Designing a minibinder for the PRC barrel domain of RimM

A protein surface built from strands and loops poses a mixed chemical problem: a partner must cover its hydrophobic side chains while accommodating the charges and backbone groups between them. The target here presents such a surface. It is the PRC barrel domain of the ribosome maturation factor RimM from Syntrophobacter fumaroxidans.

The target sequence is: EGEYYHYRLIGLDIVTLDGESLGVLRKIIETGGNDVYVAEREGREILIPAIEDVIREIDLERKRMVVDLPEGL

The starting minibinder, of 79 residues, is: SRERRFQRRGKIGIAEFFQLLLYEHAGKFSVSSKEFTELFEKYLKAKREGDEKAMEEVRKKLSPKDAKFLESMVNMVLQ

Folding the sequences together gives this model.
Amino acid sequence: EGEYYHYRLIGLDIVTLDGESLGVLRKIIETGGNDVYVAEREGREILIPAIEDVIREIDLERKRMVVDLPEGL
Amino acid sequence: SRERRFQRRGKIGIAEFFQLLLYEHAGKFSVSSKEFTELFEKYLKAKREGDEKAMEEVRKKLSPKDAKFLESMVNMVLQ
């Protein structure tokens, strides 16, 4: 079927294309439109919209999600 | 479902998303990022329910600039 339940995404390491870790996916906010992934690192939370231009790769085996962010972050 | 994980609505949100990320990364919100996330969820729920009083209560807990960013993000993800 190819479905990814939210519980399989919780715990993924979220990294940029440059390899910078933004933290671990702790929560998914369902909106009725685009979902929002909440990444947490060292007590900070970052909101990442789950949109095609941002979410580049999901690798459940390596427990990694690659996101495309602008340079200079 | 799998198809819904990557669905997005339009391209006009991508520039706004980048500005929000830069703002969050720089630590410029007047509240903690955890509190901002909680306020984002509350505002989103209130907006979907049409509860304008609850929306106003969320906005009052933020500076005018931060409230505008929160509203922009909500509008972006609901498109």

All structures and effects on binding described here are computed predictions, not laboratory measurements. Each candidate is made from the parent, the best design so far, and mutations are always in the binder.

The first candidate changes arginine 9 to lysine, in a loop where the arginine rests against target Gly33. Predicted binding is reduced, and the parent stays. Lys9 makes a hydrogen bond through its backbone to target Asn34, and helix 1 gains hydrophobic contacts, so the contacts do not explain the loss.

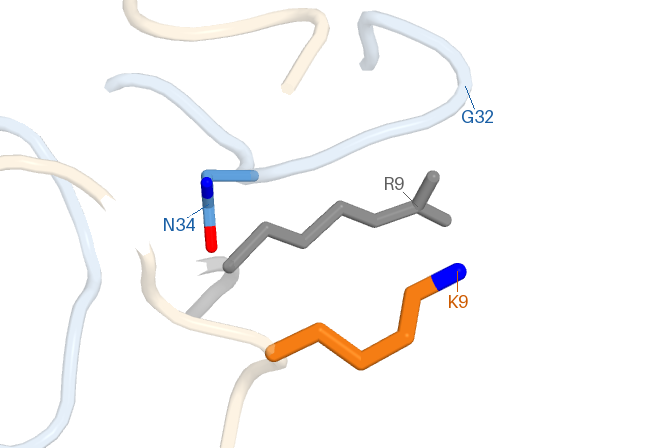
Arginine 9 to lysine near target Gly32 and Asn34, with the old binder overlaid on the new pose, the old side chain gray, the new one orange and target residues blue. Here and below, any dashes link polar atoms that lie close in one sampled model; the text follows the consensus of the predictions, so the two can differ.

Serine 33 to glutamate alters a helix 2 residue that lies against target Glu45 and hydrogen-bonds to its backbone. The mutation is computed to be unfavorable, and the binder can no longer be placed reliably. Glutamate probably forfeits that hydrogen bond while bringing like charges together.

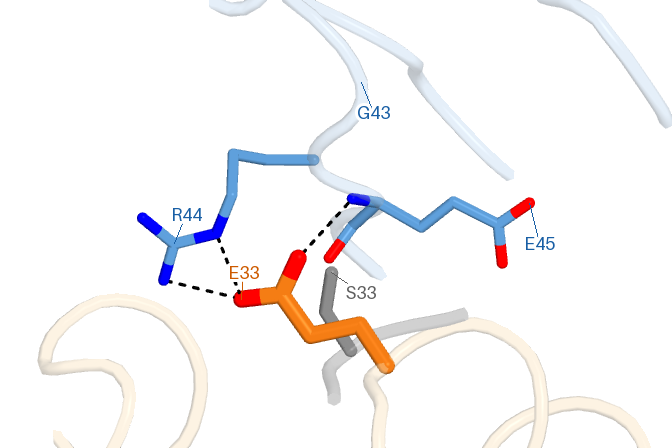
Serine 33 to glutamate, with target Gly43, Arg44 and Glu45.

One turn along, threonine 37 to isoleucine replaces a residue that touches target Val38 and Leu47 and hydrogen-bonds to target Glu45. Computed binding goes down sharply, leaving no trustworthy bound arrangement. Isoleucine is branched like threonine, but it is larger and lacks the hydroxyl, which may leave the target's carboxylate crowded and unpartnered.

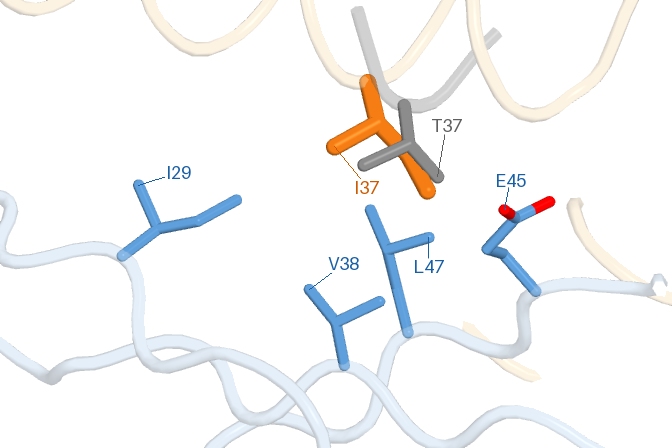
Threonine 37 to isoleucine among target Ile29, Val38, Glu45 and Leu47.

The next candidate combines phenylalanine 40 to isoleucine with glutamate 41 to leucine. Phe40 covers target Ile29, Val36 and Leu47, while Glu41 touches target Ile29 and forms a salt bridge with target Lys27. The pair is predicted to be strongly deleterious, and the binder's position becomes uncertain. Losing the broad ring, the charge pair or both could be responsible.

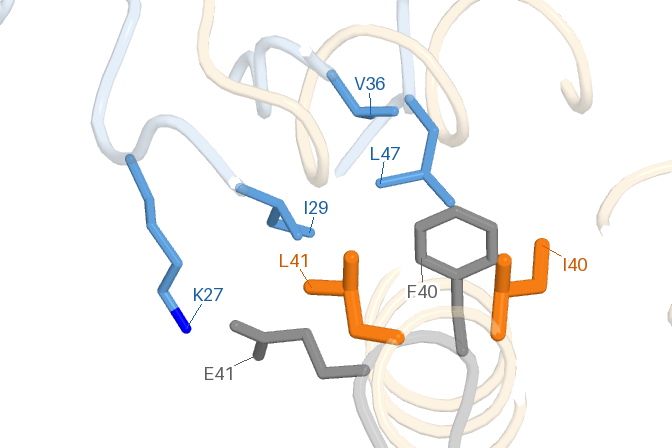
Phenylalanine 40 to isoleucine and glutamate 41 to leucine, overlaid on the earlier pose, with target Lys27, Ile29, Val36 and Leu47.

In helix 1, phenylalanine 17 to tryptophan changes a ring that contacts target Ile48, Pro49, Val54 and Leu69. Predicted binding is improved, and this candidate becomes the parent. Trp17 lies against target Leu47 and Pro49 and hydrogen-bonds to the Leu47 backbone. The likely advantage is that an indole covers nonpolar surface while also offering an NH donor, which phenylalanine lacks.

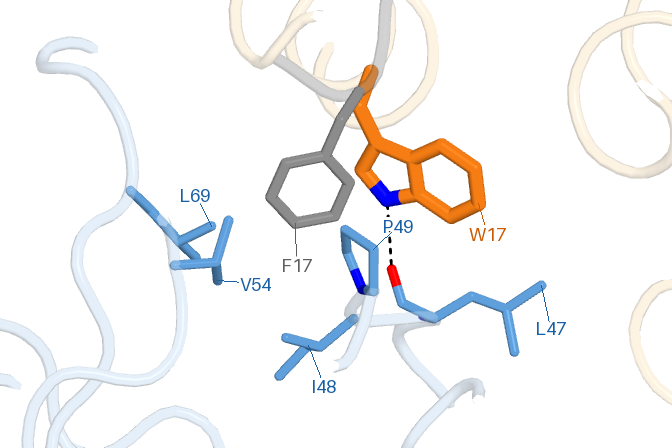
Phenylalanine 17 to tryptophan, with target Leu47, Ile48, Pro49, Val54 and Leu69.

Tryptophan 17 to phenylalanine now comes with histidine 25 to tyrosine. Trp17 has the contacts just described, and His25 only grazes target Arg44. Computed binding goes down, so neither is kept. The binder shifts, with Phe17 on target Pro49 and Val54 and Tyr25 on target Ile46. Loss of the indole hydrogen bond plausibly contributes, though the tyrosine may too.

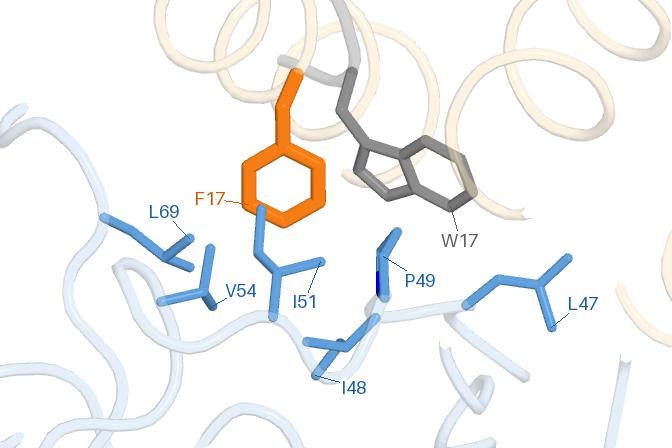
Tryptophan 17 to phenylalanine, with target Leu47, Pro49, Val54 and their neighbors.

Arginine 2 to asparagine affects a loop residue with no persistent target contact in this parent. The mutation is predicted to be neutral and is not carried forward. Asn2 finds no lasting partner either, which probably explains the indifference.

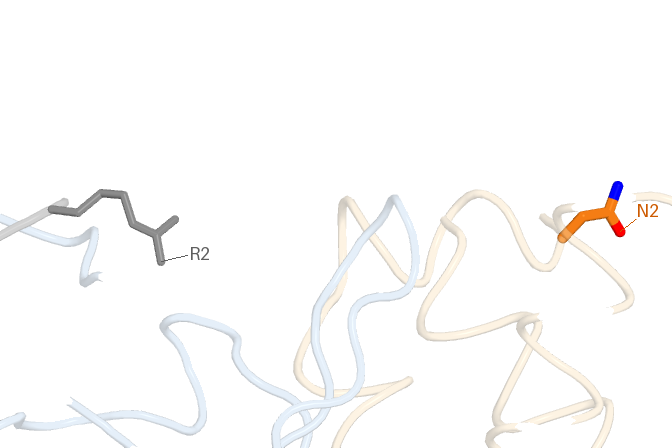
Arginine 2 to asparagine, with the old binder overlaid on the new pose and no target residue close enough to draw.

Valine 77 to alanine trims a helix 4 residue that touches target Thr31, Asn34 and Val36 and shares a backbone-to-backbone hydrogen bond with Asn34. The change is computed to be favorable and enters the parent. Ala77 keeps that bond and the Thr31 contact, and its backbone now also bonds to Thr31. Binder Met76 gains a hydrogen bond to target Asn34, and Trp17 reaches target Val36. A smaller side chain seems to let the helix settle closer to this target loop.

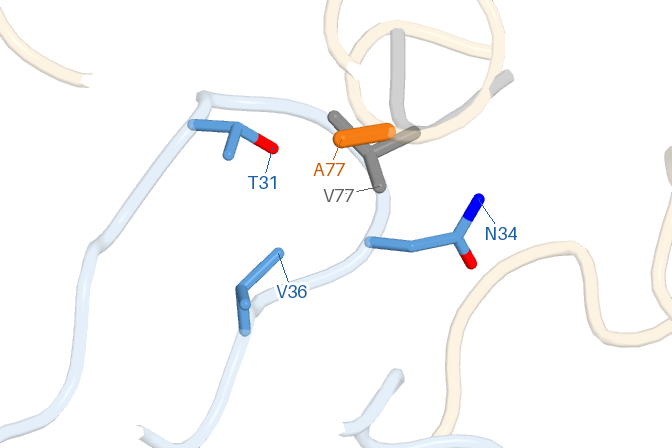
Valine 77 to alanine beside target Thr31, Asn34 and Val36.

Arginine 4 to lysine is then paired with alanine 77 to glutamine. Arg4 brushes target Glu3 and Asp35, whereas Ala77 is bonded to target Thr31 and Asn34. Predicted binding is greatly reduced, and no dependable complex emerges. Crowding by glutamine is the likelier cause, but the two mutations are not separated.

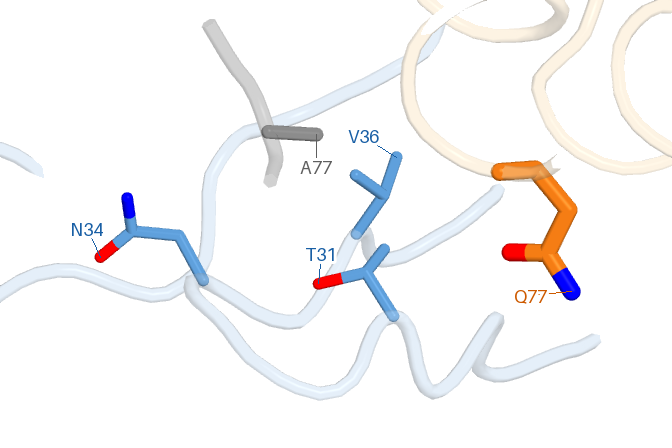
Alanine 77 to glutamine, overlaid on the earlier pose, with target Thr31, Asn34 and Val36.

Another candidate joins histidine 25 to alanine with arginine 48 to histidine. In this parent His25 leans on target Leu73, and Arg48, in helix 2, skims target Glu30 and Thr31. Computed binding goes up markedly, and both mutations pass into the parent. Ala25 keeps the Leu73 contact, and His48 hydrogen-bonds to the Thr31 backbone. Less bulk at 25 or the new bond at 48 could help, and this candidate alone cannot say which.

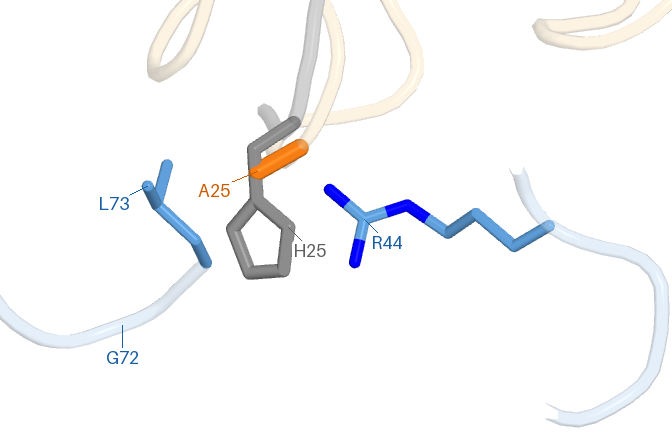
Histidine 25 to alanine, with target Arg44, Gly72 and Leu73.

Tryptophan 17 to phenylalanine is next made alone. The indole currently touches target Val36, Leu47 and Pro49 and bonds to the Leu47 backbone. The mutation is computed to be highly unfavorable. Phe17 lies against target Ile48, Pro49, Val54 and Leu69, the binder shifts, and its Glu24 loses a salt bridge to target Arg44. This suggests that tryptophan helps to position the whole of helix 1.

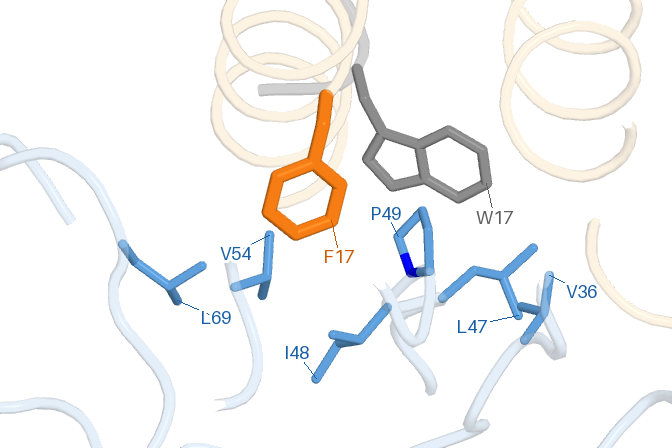
Tryptophan 17 to phenylalanine among target Val36, Leu47, Ile48, Pro49, Val54 and Leu69.

Phenylalanine 29 to leucine changes a binder loop residue that has no regular contact with the target. Predicted binding is much reduced, and the docking becomes uncertain. Interface contacts cannot account for this. The ring may support the binder's own fold between helices 1 and 2.

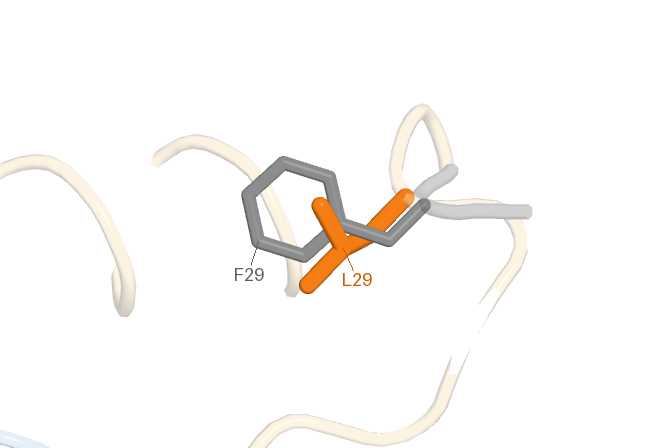
Phenylalanine 29 to leucine, overlaid on the earlier pose, with no target residue near enough to draw.

Leucine 21 to methionine replaces a helix 1 side chain nestled against target Ile46 and Leu73. It is predicted to be deleterious. Met21 contacts target Leu47 instead, so branched leucine may fit the original space better than a flexible, unbranched chain does.

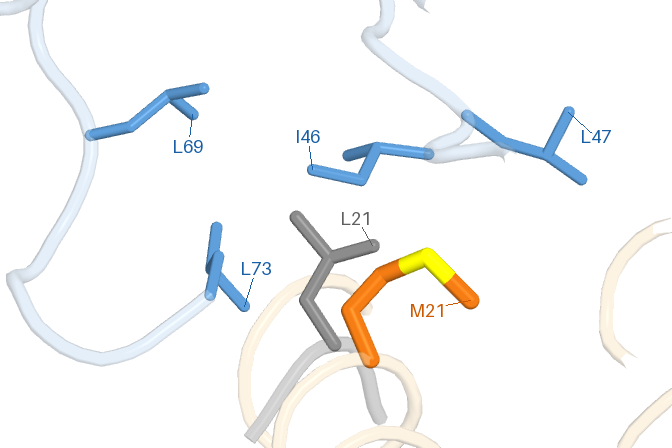
Leucine 21 to methionine, with target Ile46, Leu47, Leu69 and Leu73.

With glutamate 24 to tyrosine, the residue exchanged is the salt-bridge partner of target Arg44. Computed binding goes down steeply. Tyr24 makes no sustained contact and the binder moves, probably because a neutral ring cannot replace the charge pair that helps hold helix 1.

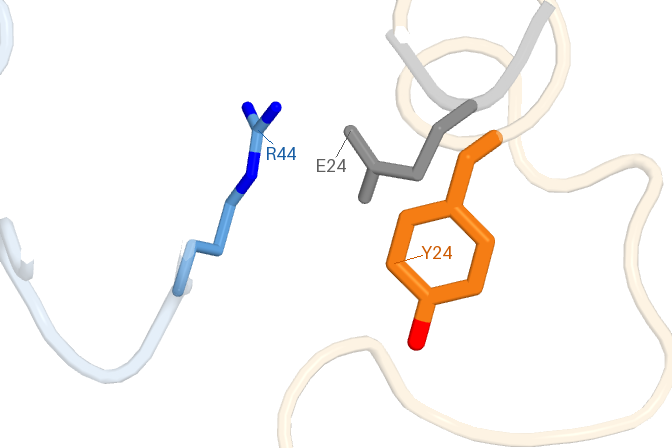
Glutamate 24 to tyrosine near target Arg44.

Serine 33 to alanine returns to the residue that touches target Glu45 and bonds to its backbone. This is computed to be very unfavorable, with no reliable placement of the binder. Since alanine adds neither bulk nor charge, the missing hydroxyl is the simplest explanation that fits both it and the earlier glutamate.

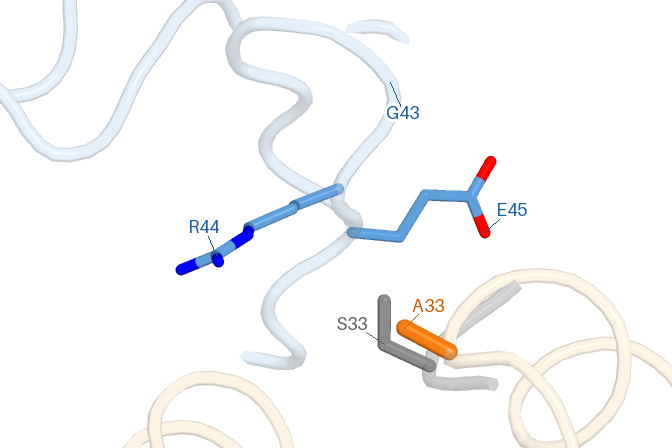
Serine 33 to alanine, with target Gly43, Arg44 and Glu45.

Histidine 48 to arginine is combined with lysine 68 to arginine. His48 bonds to the backbone of target Thr31, while Lys68, in helix 4, has no stable target partner. Predicted binding is essentially unchanged, and the parent stays. Arg48 only skims target Glu30, Thr31 and Gly32, Arg68 remains unengaged, and binder Met76 regains a hydrogen bond to target Asn34. Unless these changes compensate for one another, His48 matters little, which points to Ala25 as the main source of the earlier gain.

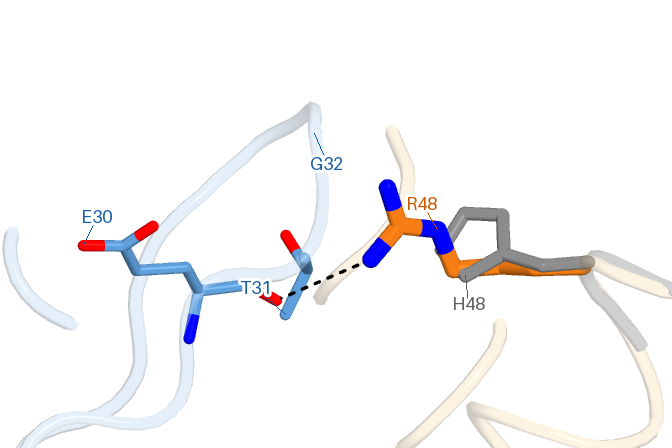
Histidine 48 to arginine beside target Glu30, Thr31 and Gly32.

Alanine 25 to tyrosine is tried together with histidine 48 to arginine, replacing residues that meet target Leu73 and Thr31, respectively. The combination is predicted to be severely deleterious. Arg48 again makes only glancing contact. Tyr25 touches target Ile46 and Leu73 and bonds through its backbone to target Arg44, but binder Leu21 and Leu22 lose contacts and Glu24 loses its salt bridge. Because Arg48 is tolerated in the previous candidate, tyrosine is the probable cause, apparently gaining its contacts at its neighbors' expense.

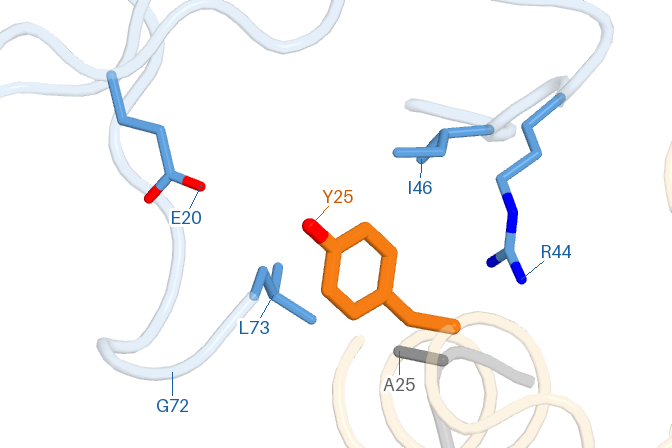
Alanine 25 to tyrosine, with target Glu20, Arg44, Ile46, Gly72 and Leu73.

Arginine 5 to glutamate and arginine 9 to lysine alter loop residues that make no consistent target contact in this parent. Together they are predicted to be neutral, and neither is adopted. The binder shifts, but both new residues stay unengaged. The earlier cost of Lys9 may therefore depend on the surrounding sequence.

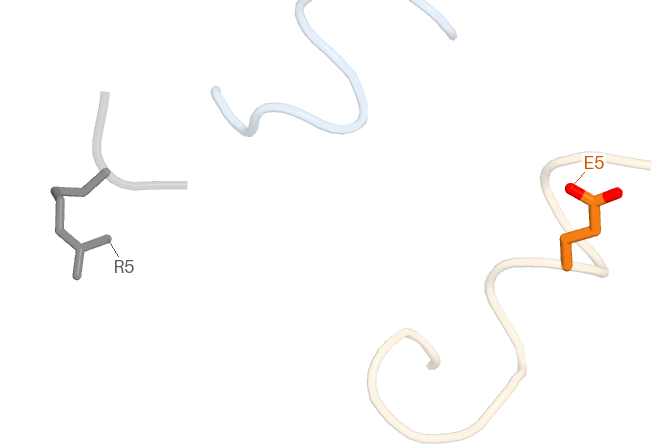
Arginine 5 to glutamate, with the old binder overlaid on the new pose and no target residue within drawing distance.

The best design overall carries phenylalanine 17 to tryptophan, histidine 25 to alanine, arginine 48 to histidine and valine 77 to alanine. Its predicted binding is greatly improved over the start, and its interface is modelled with confidence.

Its sequence is: SRERRFQRRGKIGIAEWFQLLLYEAAGKFSVSSKEFTELFEKYLKAKHEGDEKAMEEVRKKLSPKDAKFLESMVNMALQ

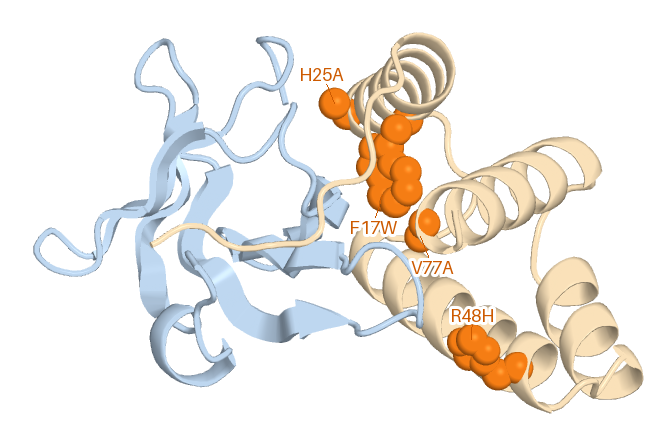
The final complex, with the target pale blue, the binder pale orange and side chains that differ from the start as orange spheres.

For this target, the predictions favor hydrophobic coverage held in place by specific polar contacts. On binder helix 1, they favor Trp17 bonded to the backbone of target Leu47, Leu21 against target Ile46 and Leu73, and Glu24 opposite target Arg44. On helix 2, they favor the small hydroxyl-bearing Ser33 and Thr37 at target Glu45, along with Phe40 and Glu41, tested only as a pair, over target Ile29 and Lys27. Alanine is preferred at binder position 77 and probably at 25, while position 48 appears to accept histidine or arginine. The changes to avoid are those that remove these hydrogen bonds or charge pairs, probably those that add bulk at 25 or 77, and shrinking binder Phe29, even though it has no lasting contact with the target.